# Walking an Antibody Across Sm Protein F

The target is Sm protein F, a component of the Sm ring found in spliceosomal particles. The binder is an antibody variable fragment, with a heavy chain (H:) and a light chain (L:). The structures and effects described here were all computed by a prediction model, and none has been confirmed by experiment.

Target, Sm protein F: MSFVPVNPKPFLQELIGKPALVRLKWGQEYQGTLQSVDSYMNIQLLNAVEWVNGEKTGDLGEIFIRCNNVLWISEKVPEEPEKNE

Starting antibody, heavy then light variable domain: VH: EVQLVESGGGLVQPDGSLRLSCAVSGYPISSRFLWNWIRQTPGKGLEWVASVLNEKYKYYNPSVKGRITISRDGSKNTFYLQMNSLRAEDTAVYYCAKIYGFFAGARFDVWGQGTLVTVSS VL: DIQLTQSPSSLSASVGDRVTITCRASKSLSKNGHNYLNWYQQKPGRAPKLLIYAADVLESGVPSRFSGSGSGTDFTLTISSLQPEDFATYYCQQYFSEAWTFGQGTKVEIK

Predicted starting complex, target first:
Amino acid sequence: MSFVPVNPKPFLQELIGKPALVRLKWGQEYQGTLQSVDSYMNIQLLNAVEWVNGEKTGDLGEIFIRCNNVLWISEKVPEEPEKNE
Amino acid sequence: EVQLVESGGGLVQPDGSLRLSCAVSGYPISSRFLWNWIRQTPGKGLEWVASVLNEKYKYYNPSVKGRITISRDGSKNTFYLQMNSLRAEDTAVYYCAKIYGFFAGARFDVWGQGTLVTVSS
Amino acid sequence: DIQLTQSPSSLSASVGDRVTITCRASKSLSKNGHNYLNWYQQKPGRAPKLLIYAADVLESGVPSRFSGSGSGTDFTLTISSLQPEDFATYYCQQYFSEAWTFGQGTKVEIK
């Protein structure tokens, strides 16, 4: 049985419909809603925004990213507002 | 910013039990990160112990499987390591840690300060 | 079970020196152009701190004097100009398959 970082497909299913951040192996990052993951672990993001070196470089809308270009994917956790007291 | 704080370490007899807690702040524990326990001894160095994503996905080092259970409690934003049938080789500093990401870029990006577990001989 | 062996186990160096630490894996950690190896720094009494992931990607906030390289079974951490705060123990860690494992560590001491 493979460990999560090498075979992330089960965990990607848990992320469908959630905000996600994806980094490609060349440094581009994409933030969007994870819409789908196919059997080859290619991913589809909706409302995707591109970031390079911490700077927004574009609004791309819907994009498809091949799995072999993905360095990592993570849930984009909403920034927690200031806590009460 | 995410912080992890361990508690529950101490002295325990062989074949005894102990539950470690890791309080998580800055992120909800329901976030899709692996939540982990890593232990460290002078002899074996750093050793991964267990990981949890949710109730469906839990992973254990084969060396501890059957004696150790990882779990989480979303209402307390805390995850746990239940250790049973403890042995001298389980003596270590236990860290909780968070893995960021999946695929090739996965890494332990945040660690707690550690809690010492001593199994007397 | 993938074993990681670091070299050297310890070294003494002066501020300003270039330091190179190696990590050799018992099996290849490379697949489809990705390298499943991370580097951590640990100071006495403290938890490890991530420096490099995926063999050569610098973690945010880590000084650029740290760099990583390598593929397959052989990986290197380099500190281009050692600073006083860099005296620590360094660990490589693999996450390619099987149980995740760490190297035995390399202690970098002030000469």
């Amino acid at each position: 049985m493979s460990f999560v970082p090498v075979n992330p497909k089960p965990f990607l299913q848990e992320l469908i419909g959630k905000p996600a951040l994806v980094r490609l192996k060349w440094g581009q990052e994409y933030q969007g809603t994870l819409q789908s993951v196919d059997s080859y672990m290619n991913i589809q993001l909706l409302n995707a925004v591109e970031w390079v070196n911490g700077e927004k470089t574009g609004d791309l809308g819907e994009i498809f990213i091949r799995c072999n270009n993905v360095l990592w994917i993570s849930e984009k956790v909403p920034e927690e507002p200031e806590k009460n007291e | 910013e995410v912080q992890l704080v361990e508690s529950g370490g101490g002295l325990v007899q062989p074949d005894g039990s102990l539950r470690l807690s890791c309080a998580v702040s800055g992120y909800p524990i329901s976030s899709r990160f692996l939540w982990n326990w890593i232990r460290q001894t002078p002899g074996k160095g750093l050793e991964w112990v267990a990981s949890v994503l949710n109730e469906k996905y839990k992973y254990y080092n084969p060396s501890v499987k059957g004696r150790i259970t990882i779990s989480r409690d979303g209402s307390k934003n805390t995850f746990y390591l239940q250790m049973n049938s403890l042995r001298a080789e389980d003596t270590a500093v236990y860290y909780c840690a968070k893995i960021y990401g999946f695929f090739a870029g996965a890494r332990f990006d945040v660690w707690g300060q550690g809690t010492l577990v001593t199994v007397s001989s | 079970d993938i074993q990681l062996t670091q070299s050297p186990s310890s070294l003494s160096a002066s501020v300003g020196d270039r330091v190179t630490i190696t990590c050799r894996a018992s099996k290849s950690l490379s697949k489809n152009g990705h390298n499943y190896l991370n580097w951590y720094q640990q100071k006495p009494g403290r938890a490890p701190k991530l420096l490099i992931y995926a063999a050569d990607v610098l973690e945010s906030g880590v000084p650029s004097r740290f760099s990583g390289s390598g593929s397959g079974t052989d990986f290197t951490l380099t500190i281009s100009s050692l600073q006083p705060e860099d005296f620590a123990t360094y660990y490589c860690q693999q996450y390619f398959s099987e149980a995740w494992t760490f190297g035995q560590g390399t202690k970098v001491e002030i000469k």

Residues are numbered sequentially along each chain, not by an antibody scheme.

## How the starting design sat

In the model, the third heavy-chain loop lay at the center. H:Phe102 and H:Phe103 reached a greasy patch that included target Pro8, Leu12 and Ile73. The backbones of H:Ala104 and H:Gly105 hydrogen-bonded to the backbone of target Leu71, and that of H:Phe102 to Ile73. On one side, H:Leu53, H:Tyr57 and H:Tyr59 covered target Phe11, while H:Arg32 sat among charged residues. The light chain covered the target's Phe3 to Val6 stretch and reached Lys25 and Trp72.

## L:His34Phe

L:His34, in the first light-chain loop, touched target Lys25, and its side chain hydrogen-bonded to the backbone of target Val70.

Against the target, the L:His34Phe variant was predicted to perform better than the starting design, so it was carried forward. The hydrogen bond was gone, but Phe34 lay against target Lys25, Asn68 and Leu71. A likely reason is that a nonpolar ring suits the leucine better than a polar histidine does.

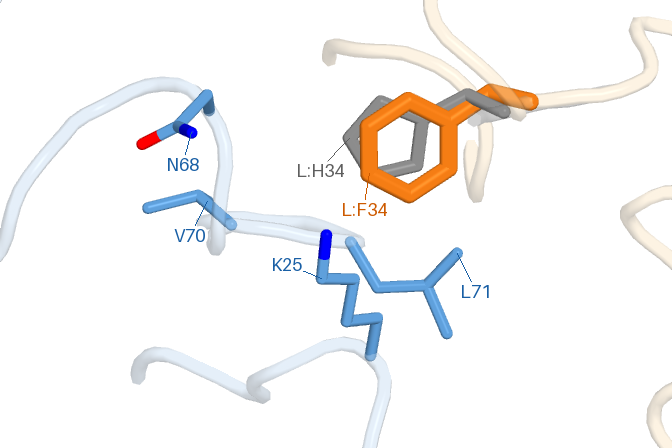
L:His34Phe beside target Lys25, Asn68, Val70 and Leu71, with the old side chain in gray, the new one in orange and the target's residues in blue. Here and below, any dashes link polar atoms that lie close in one sampled model; the text counts only contacts that most of the models share.

## H:Arg32Lys/H:Tyr100Phe/L:Lys31Tyr

H:Arg32 formed a salt bridge with target Glu75, touched Glu14, and lay close to the like-charged Lys18. H:Tyr100 rested on target Trp72 and Ser74. L:Lys31 had no lasting contact with the target.

With all three changes, the binder was predicted to hold the target more firmly, and the trio was carried forward. H:Lys32 now paired with target Glu14 while still touching Glu75, H:Phe100 kept both of its neighbors, and L:Tyr31 settled on target Val4 and Pro5. Trading an idle charge for an aromatic ring on nonpolar residues may have helped, but the three effects were not separated.

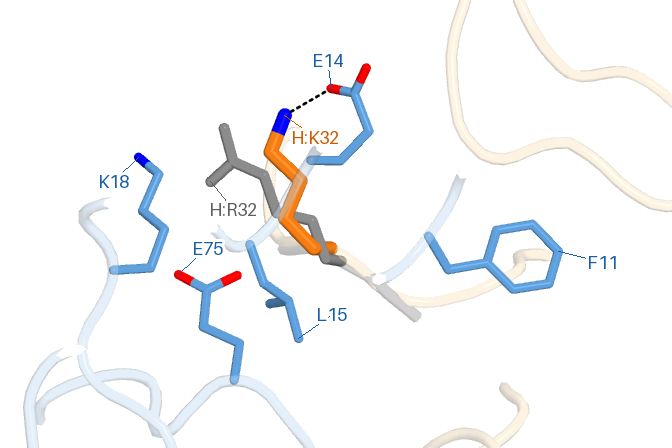
H:Arg32Lys near target Phe11, Glu14, Leu15, Lys18 and Glu75.

## H:Asn54Ser

H:Asn54, in the second heavy-chain loop, hydrogen-bonded to target Glu14.

Applied to this binder, H:Asn54Ser was predicted to be neutral for binding the target, and it was not carried forward. The shorter serine made only marginal contact with Glu14. This hydrogen bond, at the edge of a much larger contact area, probably contributed little.

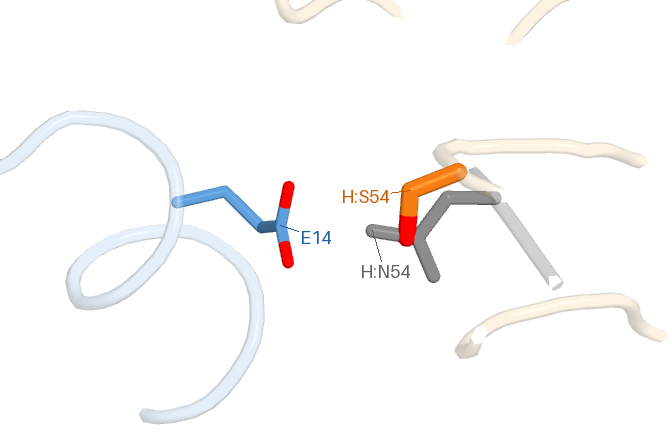
H:Asn54Ser facing target Glu14.

## H:Tyr27Gly/H:Pro28Val/L:Phe34Val

H:Tyr27 lay against target Val77, and its neighbor H:Pro28 made only slight contact there. L:Phe34 covered target Lys25, Asn68, Val70 and Leu71.

Together these changes were predicted to yield a much looser binder of the target, and the best design so far stood. The model no longer placed the antibody with confidence, so no new contacts can be read. Two aromatic side chains were lost at once, which probably removed a good deal of nonpolar surface, though neither loss was tested alone.

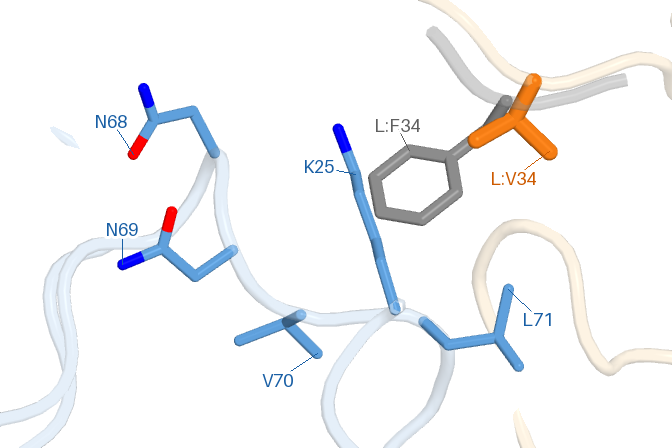
L:Phe34Val beside target Lys25, Asn68, Asn69, Val70 and Leu71.

## H:Phe100Tyr/L:Tyr31Leu/L:Tyr53Leu

H:Phe100 rested on target Trp72 and Ser74, and L:Tyr31 on target Val4 and Pro5. L:Tyr53 touched target Leu71 and Trp72 and hydrogen-bonded to the tryptophan.

Carrying these changes, the binder was predicted to bind the target far less readily, and they were dropped. Again the model gave no dependable placement. Leucine cannot replace the hydrogen bond made by L:Tyr53, which may be part of the cause, but the blame cannot be divided among the three.

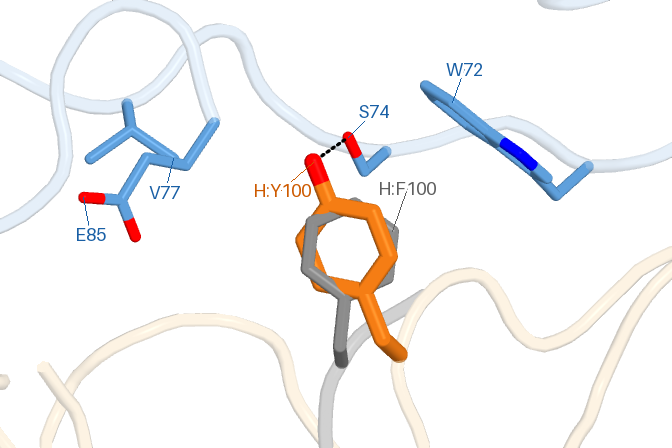
H:Phe100Tyr near target Trp72, Ser74, Val77 and Glu85.

## H:Pro28Phe/L:Tyr53Val/L:Phe96Trp

H:Pro28 only grazed target Val77. L:Tyr53 held target Leu71 and Trp72 as before. L:Phe96, in the third light-chain loop, covered target Phe3, Val4 and Pro5, and its backbone hydrogen-bonded to that of Val6.

The combined variant showed poorer predicted binding, and the earlier design was kept. H:Phe28 and L:Val53 made no lasting contact, while L:Trp96 kept the backbone bond but lost Phe3. The small, nonpolar valine could supply neither the reach nor the hydrogen bond of the tyrosine, a plausible contributor to the loss.

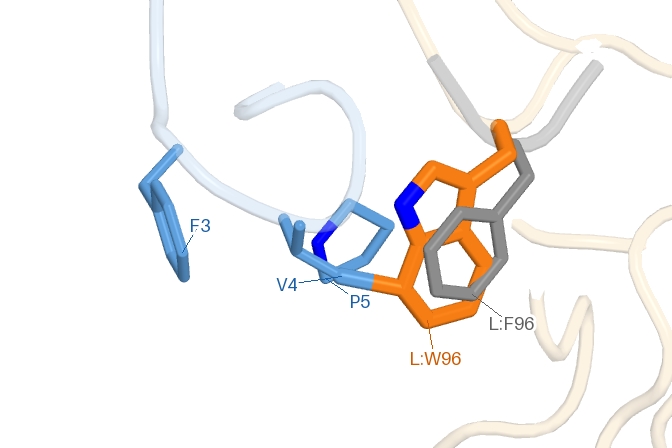
L:Phe96Trp against target Phe3, Val4 and Pro5.

## L:Phe34His

This change restored the starting residue at position 34, where L:Phe34 was covering target Lys25, Asn68, Val70 and Leu71.

Against the target, the L:Phe34His variant was predicted to perform worse than the best design so far, so phenylalanine stayed. The histidine side chain hydrogen-bonded to the backbones of target Asn68 and Val70 but otherwise lay only against Lys25. Even two hydrogen bonds apparently did not repay the lost nonpolar contact, in line with the first variant.

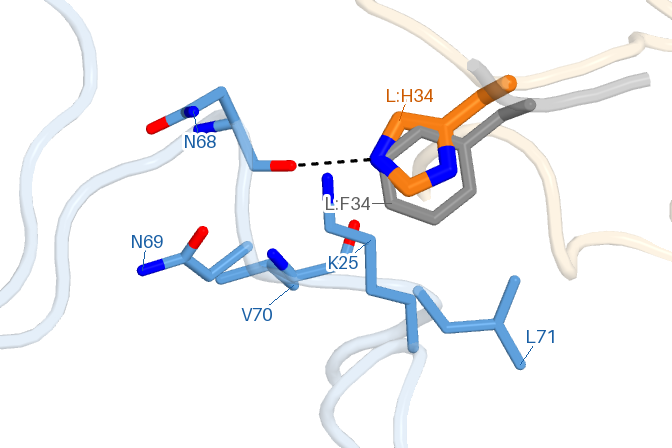
L:Phe34His beside target Lys25, Asn68, Asn69, Val70 and Leu71.

## H:Ala104Leu

H:Ala104 met the target through its backbone, which hydrogen-bonded to the backbone of target Leu71.

With H:Ala104Leu, the binder was predicted to hold the target far less firmly, and alanine was retained. The model lost its confident placement of the antibody. The likeliest reason is size: leucine is much bulkier than alanine, at a point where the two backbones run close together.

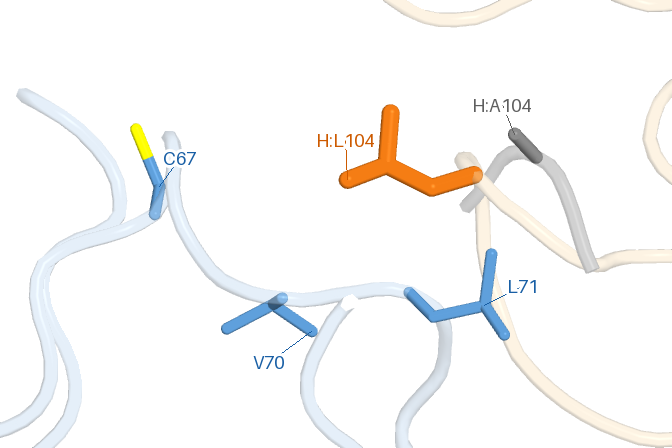
H:Ala104Leu near target Cys67, Val70 and Leu71.

## H:Gly101Pro/L:Tyr36Phe/L:Tyr53Leu

H:Gly101 made slight contact with target Ile73 and Ser74. L:Tyr36 lay on target Pro5, and L:Tyr53 on Leu71 and Trp72, with its hydrogen bond to the tryptophan.

Applied to this binder, the three changes were predicted to be strongly detrimental to binding the target, and none was kept. No reliable pose remained to inspect. Proline is far more rigid than glycine and may have disturbed the central loop, but the loss of L:Tyr53 is an equally open explanation.

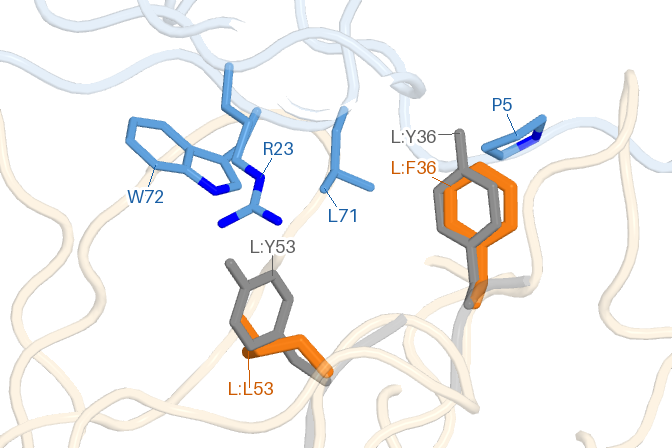
L:Tyr53Leu and L:Tyr36Phe, laid onto the earlier design's pose, near target Pro5, Arg23, Leu71 and Trp72.

## H:Phe103Tyr/L:Tyr36Asn/L:Ser97Thr

H:Phe103 was buried against target Pro8, Leu12, Val70 and Ile73. L:Tyr36 lay on target Pro5, and L:Ser97 just reached Val6.

This combination was predicted to yield a far looser binder of the target, and the best design so far was unchanged. On paper, H:Tyr103 gained contacts, including a side-chain hydrogen bond to the backbone of target Met41, and L:Thr97 rested on Val6. L:Asn36, however, lost Pro5. Placing a polar hydroxyl in a greasy pocket may carry a cost, but the contacts alone do not account for so large a drop.

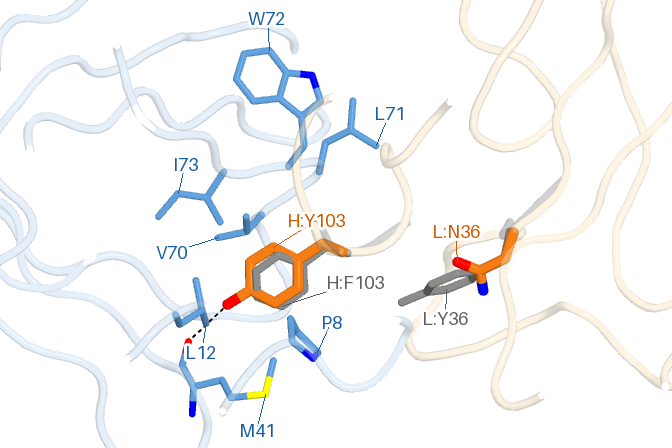
H:Phe103Tyr and L:Tyr36Asn near target Pro8, Leu12, Met41, Val70, Leu71, Trp72 and Ile73.

## L:Ala54Tyr

L:Ala54, in the second light-chain loop, only brushed target Leu71.

Carrying L:Ala54Tyr, the binder was predicted to bind the target far less readily, and alanine was kept. The model offered no trustworthy pose. Since this was a single change, the large side chain is the probable culprit: there may be no room for it here.

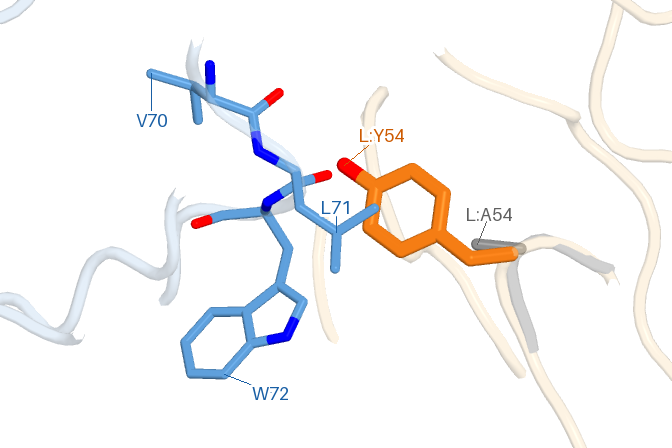
L:Ala54Tyr, laid onto the earlier design's pose, near target Val70, Leu71 and Trp72.

## H:Ala104Val/L:Tyr36Phe/L:Phe96Pro

H:Ala104 made its backbone hydrogen bond with target Leu71. L:Tyr36 lay on target Pro5. L:Phe96 covered target Phe3, Val4 and Pro5 and made its backbone bond with Val6.

The triple variant showed poorer predicted binding, and it was set aside. H:Val104 touched Leu71 but lost the backbone bond. L:Phe36 touched both Phe3 and Pro5, while L:Pro96 kept its backbone bond yet no longer covered Phe3, Val4 or Pro5. The lost aromatic surface at position 96 may have contributed, though no single change can be blamed.

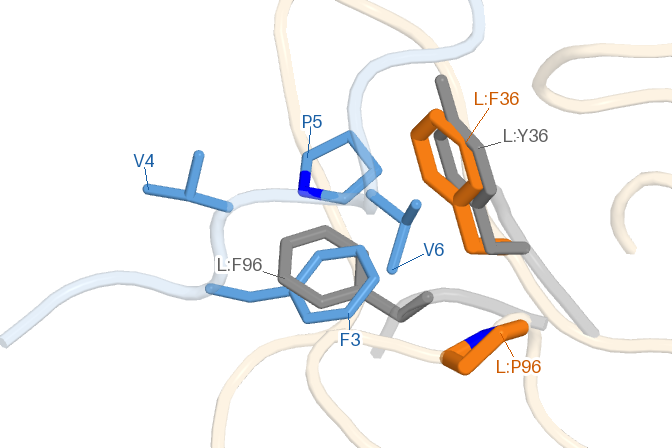
L:Phe96Pro and L:Tyr36Phe near target Phe3, Val4, Pro5 and Val6.

## L:Phe96Tyr

L:Phe96 was tried again, this time alone, from the same contacts with target Phe3, Val4, Pro5 and Val6.

Against the target, the L:Phe96Tyr variant was predicted to perform on par with the best design so far, which remained in place. The tyrosine side chain hydrogen-bonded to the backbone of target Phe3 and still covered Phe3 and Pro5, but contact with Val4 and the backbone bond to Val6 were lost. Gains and losses may simply have balanced, with the aromatic ring preserved.

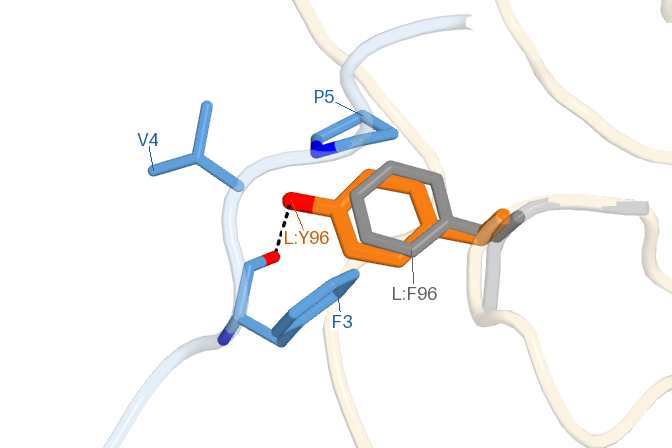
L:Phe96Tyr against target Phe3, Val4 and Pro5.

## H:Phe33Tyr/H:Phe103Trp/L:Asn32Gln

H:Phe33 lay on target Val77, H:Phe103 on Pro8, Leu12, Val70 and Ile73, and L:Asn32 on Asn68.

With these changes, the binder was predicted to hold the target far less firmly, and they were not adopted. H:Tyr33 left Val77 for a faint touch on Ser74, H:Trp103 lost Pro8, and L:Gln32 made only weak contact. Tryptophan may be too large for the space that phenylalanine filled, but the three changes were not tested apart.

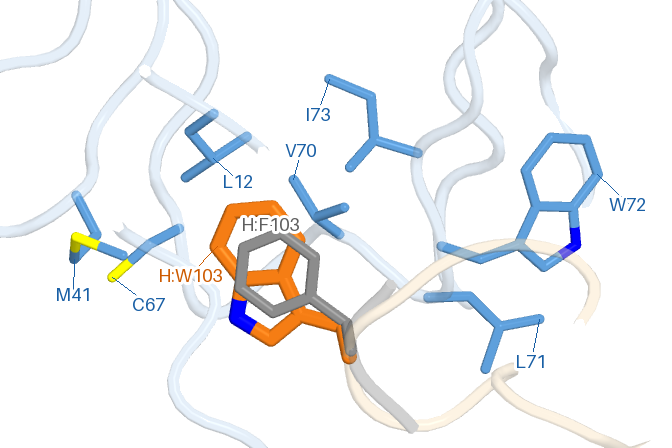
H:Phe103Trp near target Leu12, Met41, Cys67, Val70, Leu71, Trp72 and Ile73.

## H:Leu53Phe/L:Asn32Asp/L:Glu98Trp

H:Leu53 lay against target Phe11 and Glu14, L:Asn32 against Asn68, and L:Glu98 against Val6.

Applied to this binder, the three changes were predicted to be beneficial for binding the target, and they were carried forward. H:Phe53 and L:Trp98 kept the same neighbors as the residues they replaced, while L:Asp32 barely met Asn68. The hydrogen bond from H:Asn54 to Glu14 disappeared. Aromatic surface next to Phe11 and Val6 is a reasonable explanation, but the contributions remain unseparated.

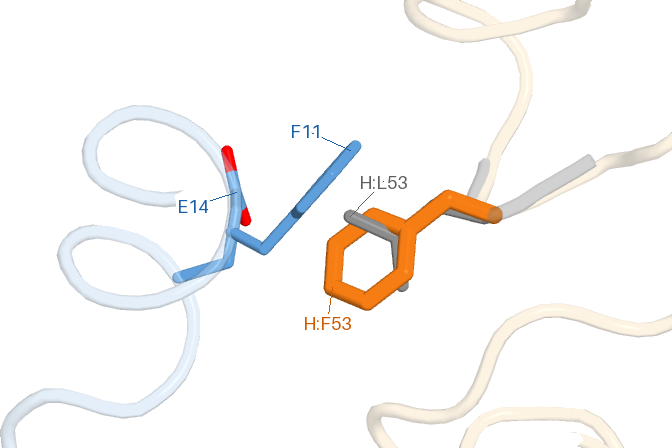
H:Leu53Phe against target Phe11 and Glu14.

## H:Ala104Leu, on the updated design

The same change was now made in the new background, where H:Ala104 still formed its backbone hydrogen bond with target Leu71.

It was predicted to yield a much looser binder of the target, and alanine stayed. This time the pose could be read: H:Leu104 kept the backbone bond and added side-chain contact with Leu71, but L:Phe34 lost Val70 and Leu71, and H:Phe102 lost Pro8. The bulkier side chain probably displaced better-placed neighbors.

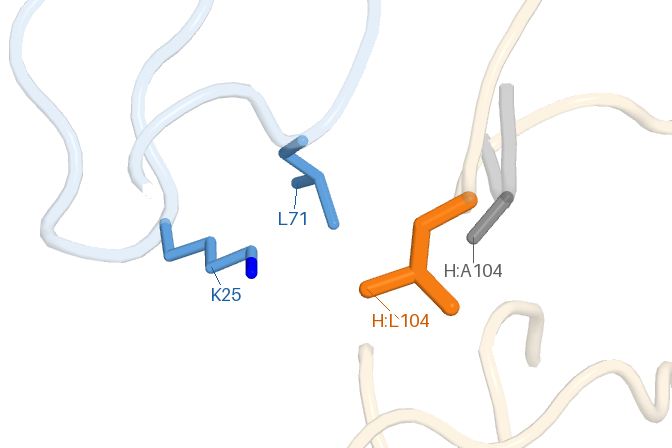
H:Ala104Leu near target Lys25 and Leu71.

## H:Gly101Arg

H:Gly101 made slight contact with target Ile73 and Ser74.

Carrying H:Gly101Arg, the binder was predicted to bind the target far less readily, so glycine was kept. Arginine actually gained contacts, touching target Trp72 and Ser74 and hydrogen-bonding to the serine. Meanwhile H:Lys32 lost its backbone bond to Glu75. A long, charged side chain may be poorly tolerated here, but the contacts do not fully explain the size of the loss.

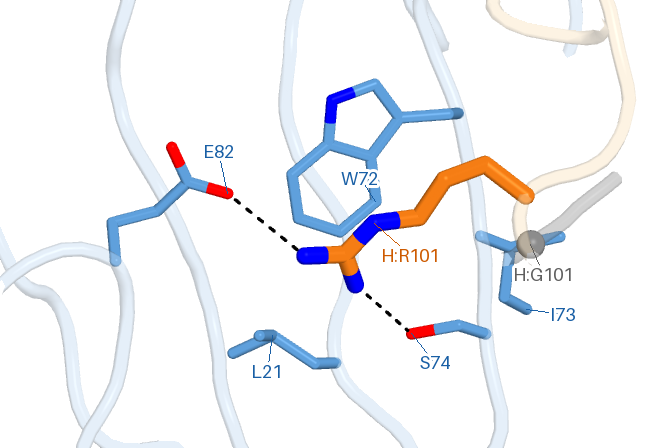
H:Gly101Arg near target Leu21, Trp72, Ile73, Ser74 and Glu82.

## The final design

The best design overall was the one that first carried H:Leu53Phe/L:Asn32Asp/L:Glu98Trp, on top of L:His34Phe and H:Arg32Lys/H:Tyr100Phe/L:Lys31Tyr. It was predicted to bind far better than the starting antibody, in a confidently modelled pose.

Final antibody, heavy then light variable domain: VH: EVQLVESGGGLVQPDGSLRLSCAVSGYPISSKFLWNWIRQTPGKGLEWVASVFNEKYKYYNPSVKGRITISRDGSKNTFYLQMNSLRAEDTAVYYCAKIFGFFAGARFDVWGQGTLVTVSS VL: DIQLTQSPSSLSASVGDRVTITCRASKSLSYDGFNYLNWYQQKPGRAPKLLIYAADVLESGVPSRFSGSGSGTDFTLTISSLQPEDFATYYCQQYFSWAWTFGQGTKVEIK

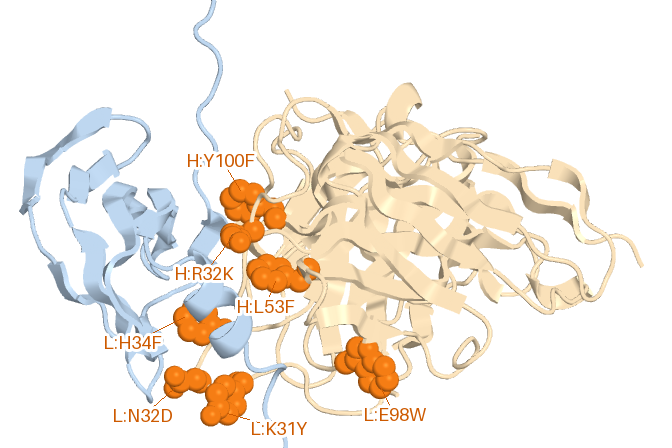
The whole final complex, with the target in pale blue, the binder in pale orange and the side chains that differ from the start as orange spheres.

## What this target wants from a binder

The predictions favor a broad aromatic surface around a close backbone pairing. L:34 gave the clearest lesson: phenylalanine beat histidine in both directions, covering target Leu71 and its neighbors. At L:96, an aromatic ring over Phe3 and Pro5 seemed useful, and phenylalanine and tyrosine were equivalent.

H:103 sat in the greasy pocket as phenylalanine, and L:53 held Trp72 as tyrosine. Every variant that replaced either one was predicted to be worse, but always alongside other changes, so their importance is likely rather than proven. The aromatic residues at H:53, L:31 and L:98 arrived in favorable groups and carry the same doubt. At H:32, a positive charge facing target Glu14 and Glu75 makes sense, though the preference for lysine over arginine was never isolated.

What the predictions disfavor is bulk where the chains run close: leucine at H:104, arginine at H:101 and tyrosine at L:54 each did great harm alone. New contacts did not rescue the first two, a reminder that a longer list of contacts is not the same as a better fit. The hydrogen bond from H:Asn54 to Glu14, by contrast, appeared dispensable.